Mutating a minibinder against a MarR family regulator

The target is a MarR family transcriptional regulator from Comamonadaceae.

Target sequence: MLYVKTDAGRGEMQGRAHPLTPSQRQVLILCDGERHLEDLLDMMPVHSCKPALDHLIAAGLVVLRDAAEKVKPVEVELSESDRYRAVVELATSMAADLGFTARIKAQLQIEKAQSMQDLTDVVDLLCKHLKATPLMALRLNKLKQLVHA

Starting binder: SKSEKERLERLMEEGLEDMLEKAAEEFGLEGDEDYEEDPEYFELRKEFKKQFFKIVKLVEEELEKGEEDEELEKKMKELEKKMFKLAREFIKRR

Backbone model:
Amino acid sequence: MLYVKTDAGRGEMQGRAHPLTPSQRQVLILCDGERHLEDLLDMMPVHSCKPALDHLIAAGLVVLRDAAEKVKPVEVELSESDRYRAVVELATSMAADLGFTARIKAQLQIEKAQSMQDLTDVVDLLCKHLKATPLMALRLNKLKQLVHA
Amino acid sequence: SKSEKERLERLMEEGLEDMLEKAAEEFGLEGDEDYEEDPEYFELRKEFKKQFFKIVKLVEEELEKGEEDEELEKKMKELEKKMFKLAREFIKRR
Repeated sequence: MLYVKTDAGRGEMQGRAHPLTPSQRQVLILCDGERHLEDLLDMMPVHSCKPALDHLIAAGLVVLRDAAEKVKPVEVELSESDRYRAVVELATSMAADLGFTARIKAQLQIEKAQSMQDLTDVVDLLCKHLKATPLMALRLNKLKQLVHA
Repeated sequence: SKSEKERLERLMEEGLEDMLEKAAEEFGLEGDEDYEEDPEYFELRKEFKKQFFKIVKLVEEELEKGEEDEELEKKMKELEKKMFKLAREFIKRR
């Protein structure tokens, strides 16, 4: 996941529409679409970098982008059918990391699903049982975005 | 359906492999043995599969209710423990 300035974030580099601290402004400069969180933390102290990122995201100045999506524009609208398939594919991949009985539940829920709403139960199961490693948290967030878009 | 059954059987076989590996680690043994050459492996797999499909039926029953059922969850957990016990006993006898 890469940190990218939004249109508002790029506008802030030219004008000062938002009250930003020096740390927040420094972090905004570094969000050029080429840096992961670890890259930013290598360049700035954790105690200032992470709160600044949280603020910039909440203010709408920075967003996270998948590194694979960096070369291509982020598609804002997928068809409902494509979104459904994307959810099934991602959820199936994540289910491999579940405990034995939870994998059975996830498999059967996915196979019986007939709508995006049915797939919310799978997302809940994954959230409940998967450990929140940094990679898993990113996959869970993408899954939630696809389900609720 | 036929493809649903095939996917479930893959889960069963993966589960058996995982439980045998975990059991071997508990006894300080190296995993990755040729278990299929052991004459008792066929009986283990048969009993493991029997318990696995009992869990599948309990999951299906819970899904039809539309909510978690504490008694069904307890039975699923008991069956999973029984399946792991089968794997541990097989490894211990080797």

All structures and binding effects here are computer predictions, not measurements.

Problem: How does G15->L + E21->A + I55->Q fare against the target compared with the starting binder?

Solution: About equally, by prediction. Binder L15 reaches target R103, I104 and Q107, and binder Q55 hydrogen-bonds to target T101, while position 21 stays outside the interface. The added contacts bring no clear gain, so the starting binder remains the current lead.

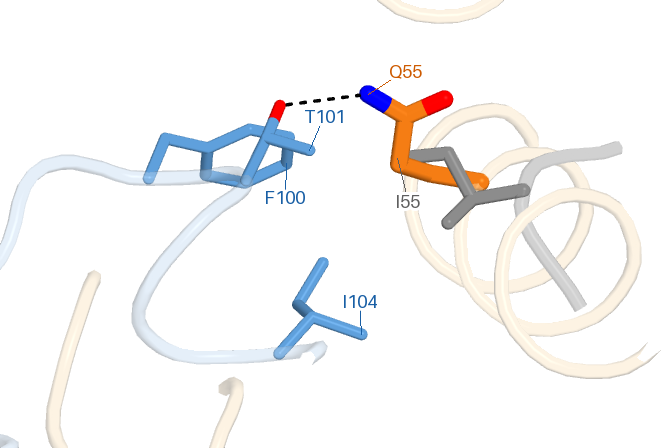
I55->Q beside target F100, T101 and I104, with the old side chain gray, the new one orange and target residues blue. Here and below, any dashes link polar atoms that lie close in one sampled model; some don't hold up in repeat predictions, and the text doesn't count them.

Problem: Is R7->K + L8->I + M83->Y a weaker or stronger partner for the target?

Solution: Weaker, as modelled. The new side chains keep their respective target partners, E111, L108 and F100, so the contacts leave the decline unexplained.

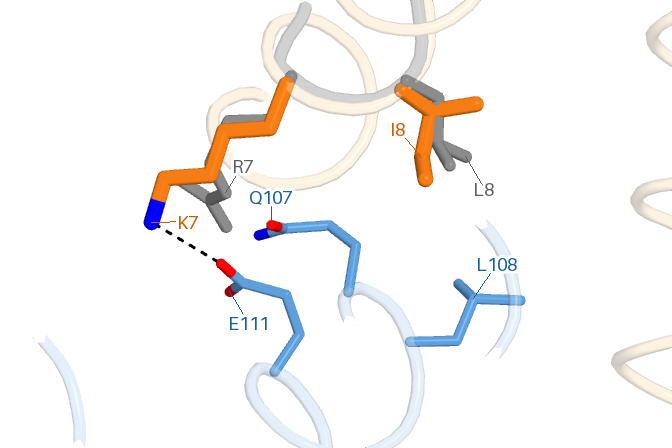
R7->K + L8->I near target Q107, L108 and E111.

Problem: Is R7->H + F52->L + V59->L an upgrade or a downgrade?

Solution: A predicted downgrade. Binder H7 trades a salt bridge with target E111 for a hydrogen bond to Q107, possibly a poor exchange. The new leucines retain the old contacts, but binder L8 and I55 let go of target L108 and I104.

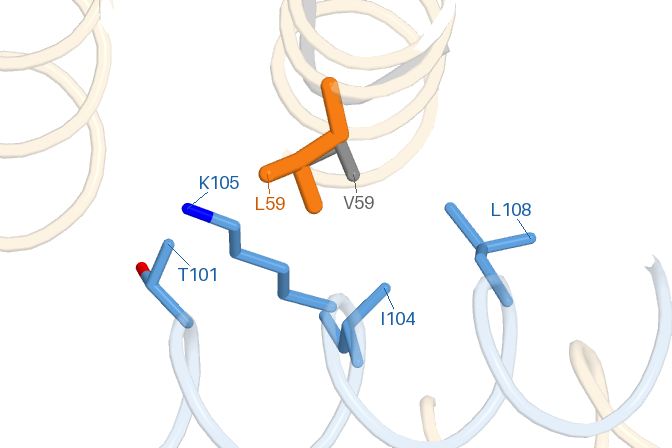
V59->L among target T101, I104, K105 and L108.

Problem: What does G15->F + E60->D + L63->Y do to affinity?

Solution: Computed affinity decreases. Binder F15 meets target F100, R103 and I104, and binder D60 and Y63 engage target K112. Losses elsewhere may outweigh this: binder D18, F52 and E80 give up their links to target R103, F100 and T101, respectively.

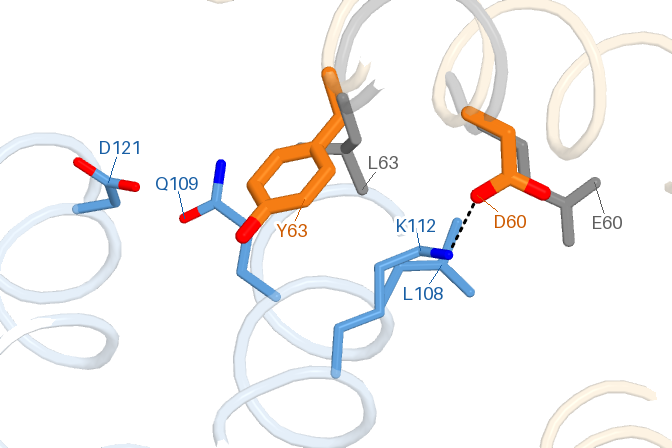
E60->D + L63->Y near target L108, Q109 and K112.

Problem: Is E4->R + M19->F + M83->A better, worse or a tie?

Solution: Better in prediction, and this candidate becomes the current lead. Binder R4 replaces a like charge beside target E111 with a salt bridge. Binder F19 sets an aromatic ring against target F100, which loses contact with binder position 83 but gains F48 and I55. Either region could account for the improvement.

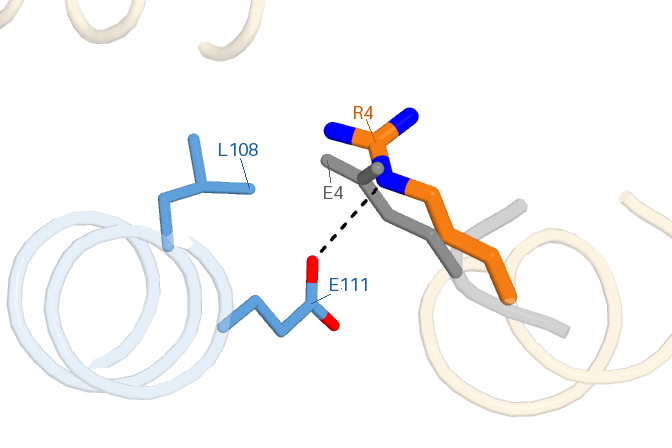
E4->R beside target L108 and E111.

Problem: If we make E14->D + V59->P + E80->Y, do we lose affinity?

Solution: Yes, predicted affinity falls sharply, and no reliable bound structure emerges. Binder V59 normally rests against target I104, K105 and L108, and proline probably distorts its helix. Replacing binder E80, which hydrogen-bonds to target T101, may add to the damage.

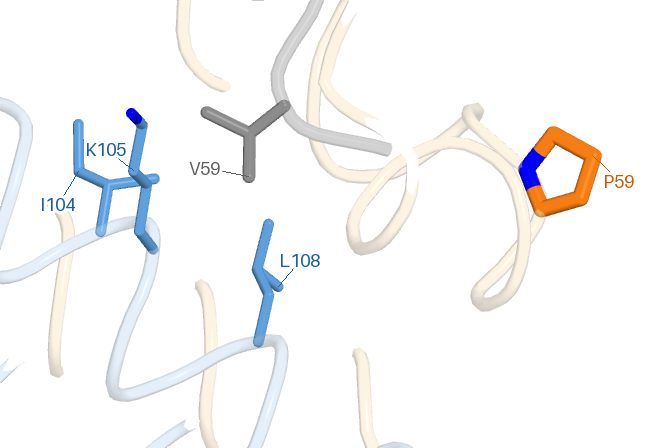
V59->P overlaid on the earlier pose, near target I104, K105 and L108.

Problem: How does F19->D + Q51->L + L63->I fare compared with the current lead?

Solution: It is predicted to fare worse. Small, charged D19 in the binder no longer touches the ring of target F100, a plausible cause. Binder L51 makes no lasting contact, while I63 still lies against target L108 and Q109.

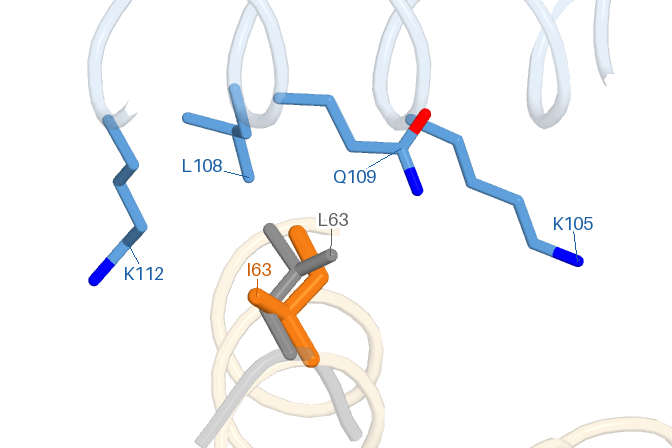
L63->I among target K105, L108, Q109 and K112.

Problem: Does G15->V + E62->M + E73->D make a weaker or stronger partner?

Solution: Much weaker, by prediction. Binder V15 touches target F100 and R103, but the salt bridges from binder E62 and E73 to target K105 vanish. Methionine has no charge, and aspartate may be too short to reach.

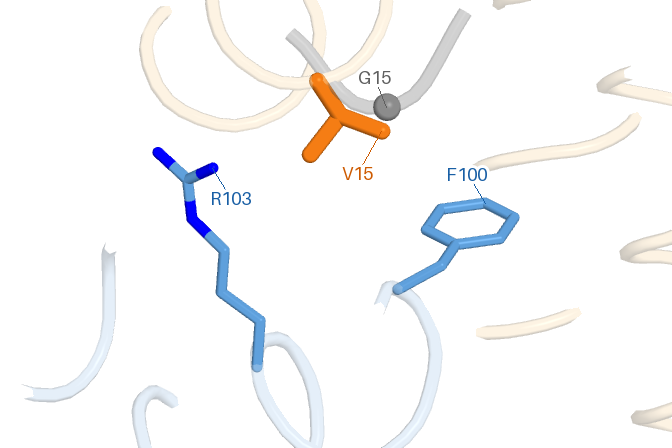
G15->V beside target F100 and R103.

Problem: For binding, is R7->Y + V56->Y + E68->W an upgrade or a downgrade?

Solution: A large computed downgrade. Binder R7 and E68 surrender salt bridges with target E111 and K128, and their aromatic replacements lean on target Q107 and K105, apparently poor compensation. Binder Y56 finds no stable partner.

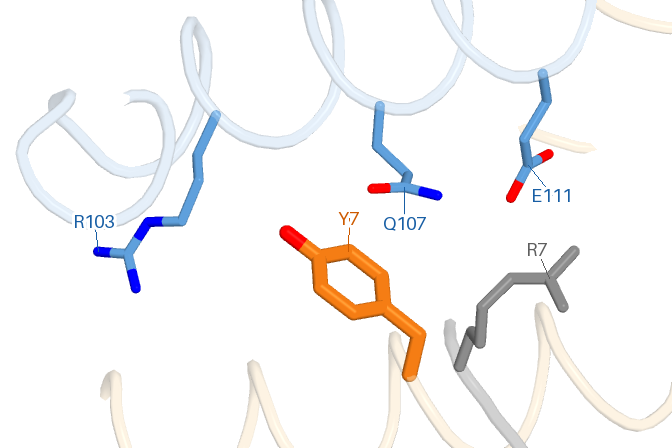
R7->Y near target R103, Q107 and E111.

Problem: What is the effect of F19->V + F52->I + E60->M on affinity?

Solution: Affinity is expected to decrease. Binder V19 falls short of target F100, and binder positions 52, 55 and 59 all lose target I104. The smaller side chains seem to cover this hydrophobic patch less well. Binder position 60 stays marginal.

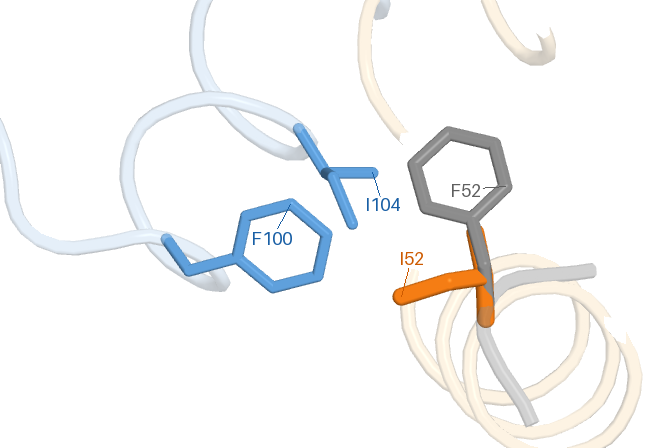
F52->I beside target F100 and I104.

Problem: Which tag suits F52->Y + L63->M + E80->D: better, worse or tie?

Solution: Far worse, as modelled. Binder D80 keeps the hydrogen bond to target T101 but leaves F100, and binder M63 lacks the earlier backbone hydrogen bond with target K112. Binder Y52 retains its partners. These modest shifts hardly explain so large a drop.

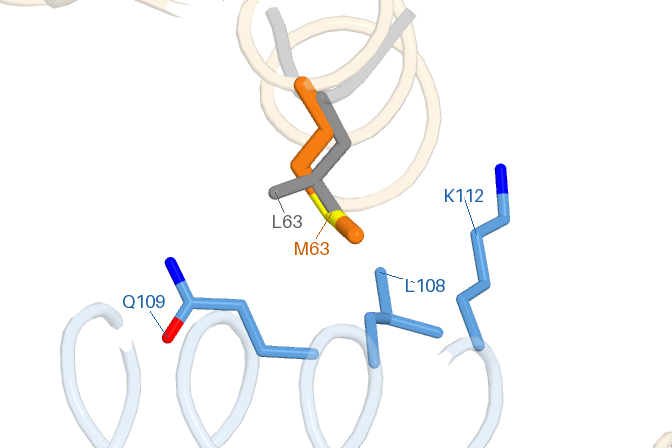
L63->M near target L108, Q109 and K112.

Problem: Do we lose affinity with F52->I + L63->W + E73->G?

Solution: Yes, computed affinity falls steeply. Binder I52 again loses target I104, while binder W63 stays on target L108 and Q109. Glycine at binder position 73 removes a salt bridge to target K105 and may also loosen its own helix.

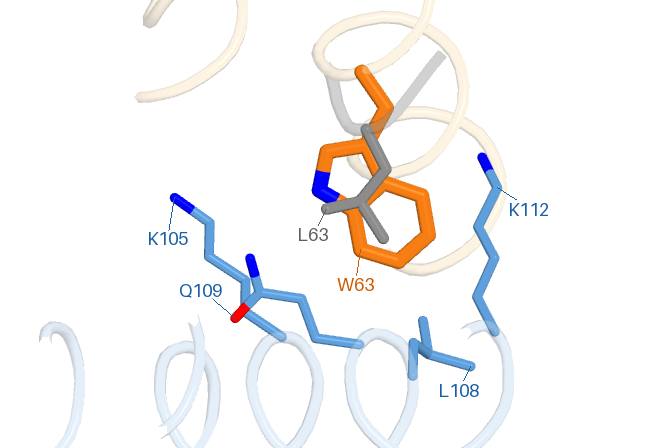
L63->W among target K105, L108, Q109 and K112.

Problem: How does L11->E + G15->Y + E64->Q compare with the current lead?

Solution: It fares far worse in prediction. Binder L11 nestles against target R103, I104 and Q107, whereas glutamate only grazes Q107, suggesting that this spot needs a nonpolar group. Binder Y15 adds a hydrogen bond to target R103 without rescuing the candidate, and position 64 is peripheral.

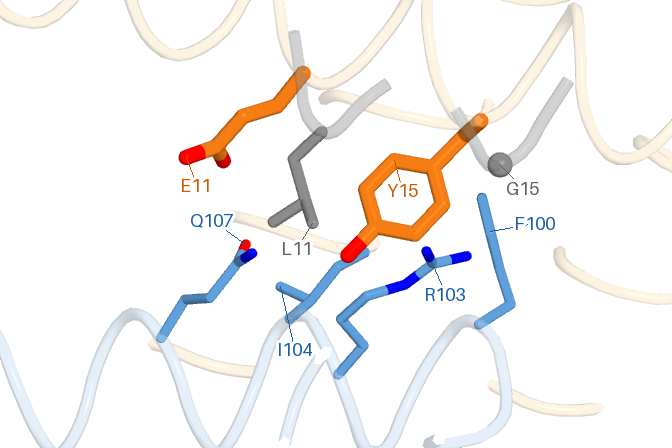
L11->E + G15->Y near target F100, R103, I104 and Q107.

Problem: Is G15->L + D18->N + I55->Q a weaker or stronger partner?

Solution: Stronger, as predicted, making it the current lead. Binder L15 covers target F100, R103 and I104, and binder Q55 adds a hydrogen bond to target T101, although binder N18 loses the salt bridge to target R103. L15 and Q55 also appear in the opening tie, so their value may depend on the accompanying mutations.

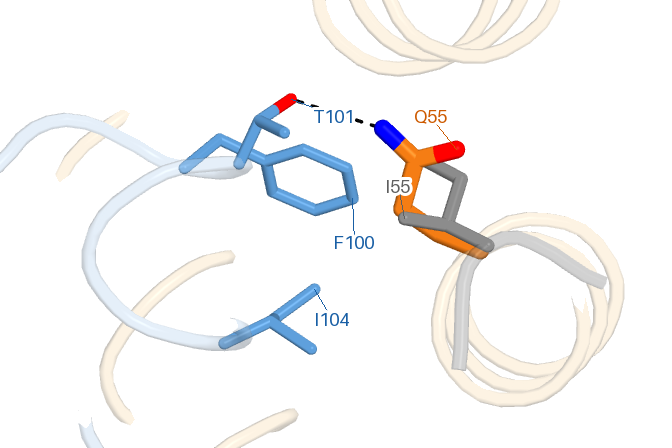
I55->Q beside target F100, T101 and I104.

Problem: Is E62->D + L63->I + M76->I an upgrade or a downgrade?

Solution: A severe predicted downgrade, with no trustworthy complex to inspect. Though conservative, these mutations may disturb binder E62's salt bridge to target K105, along with the fit of binder L63 and M76 against target L108, Q109 and T101.

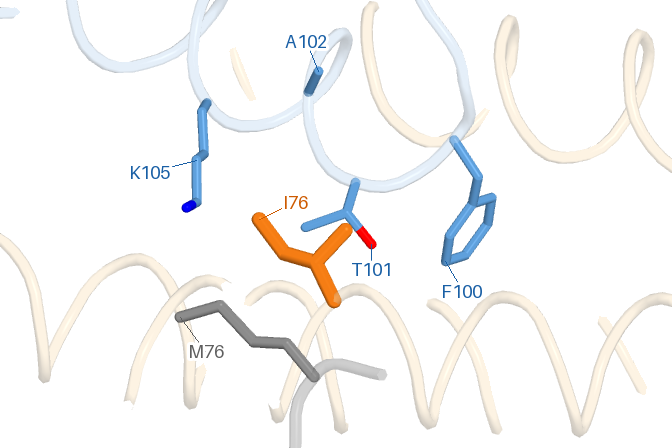
M76->I overlaid on the earlier pose, near target F100, T101 and K105.

Problem: How does L63->I + E64->K + E73->L affect affinity?

Solution: Modelled affinity decreases greatly, and the binder cannot be placed reliably. Leucine cannot replace binder E73's salt bridge to target K105, and binder K64 might repel nearby target K112.

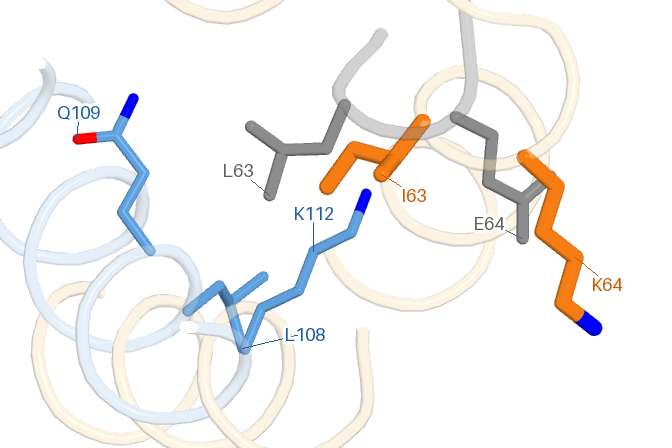
L63->I + E64->K overlaid on the earlier pose, near target L108, Q109 and K112.

The best design overall combines E4->R + M19->F + M83->A with G15->L + D18->N + I55->Q. It is predicted to bind better than the starting binder, through a confidently modelled interface.

Final binder: SKSRKERLERLMEELLENFLEKAAEEFGLEGDEDYEEDPEYFELRKEFKKQFFKQVKLVEEELEKGEEDEELEKKMKELEKKAFKLAREFIKRR

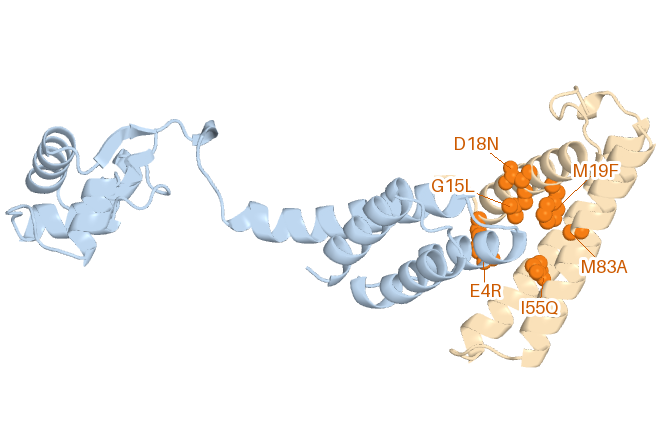
The final complex, with the target pale blue, the binder pale orange and the mutated side chains as orange spheres.

The predictions favor hydrophobic cover over target F100, I104 and L108, supplied by binder L11, L15, F19, F48, F52, V59 and L63, with a small alanine at 83. Around it they favor matched polar partners: binder R4 for target E111, binder E62 and E73 for target K105, binder E68 for target K128, and binder Q55 and E80 for target T101.

Because mutations come in groups, individual contributions remain inferences. Still, every candidate that alters binder E62, E73 or E80 is predicted to be far worse, even with aspartate, and every replacement of R7, F52 or L63 accompanies a decline. The predictions also argue against shrinking F19, putting a charge at position 11 or introducing proline at 59.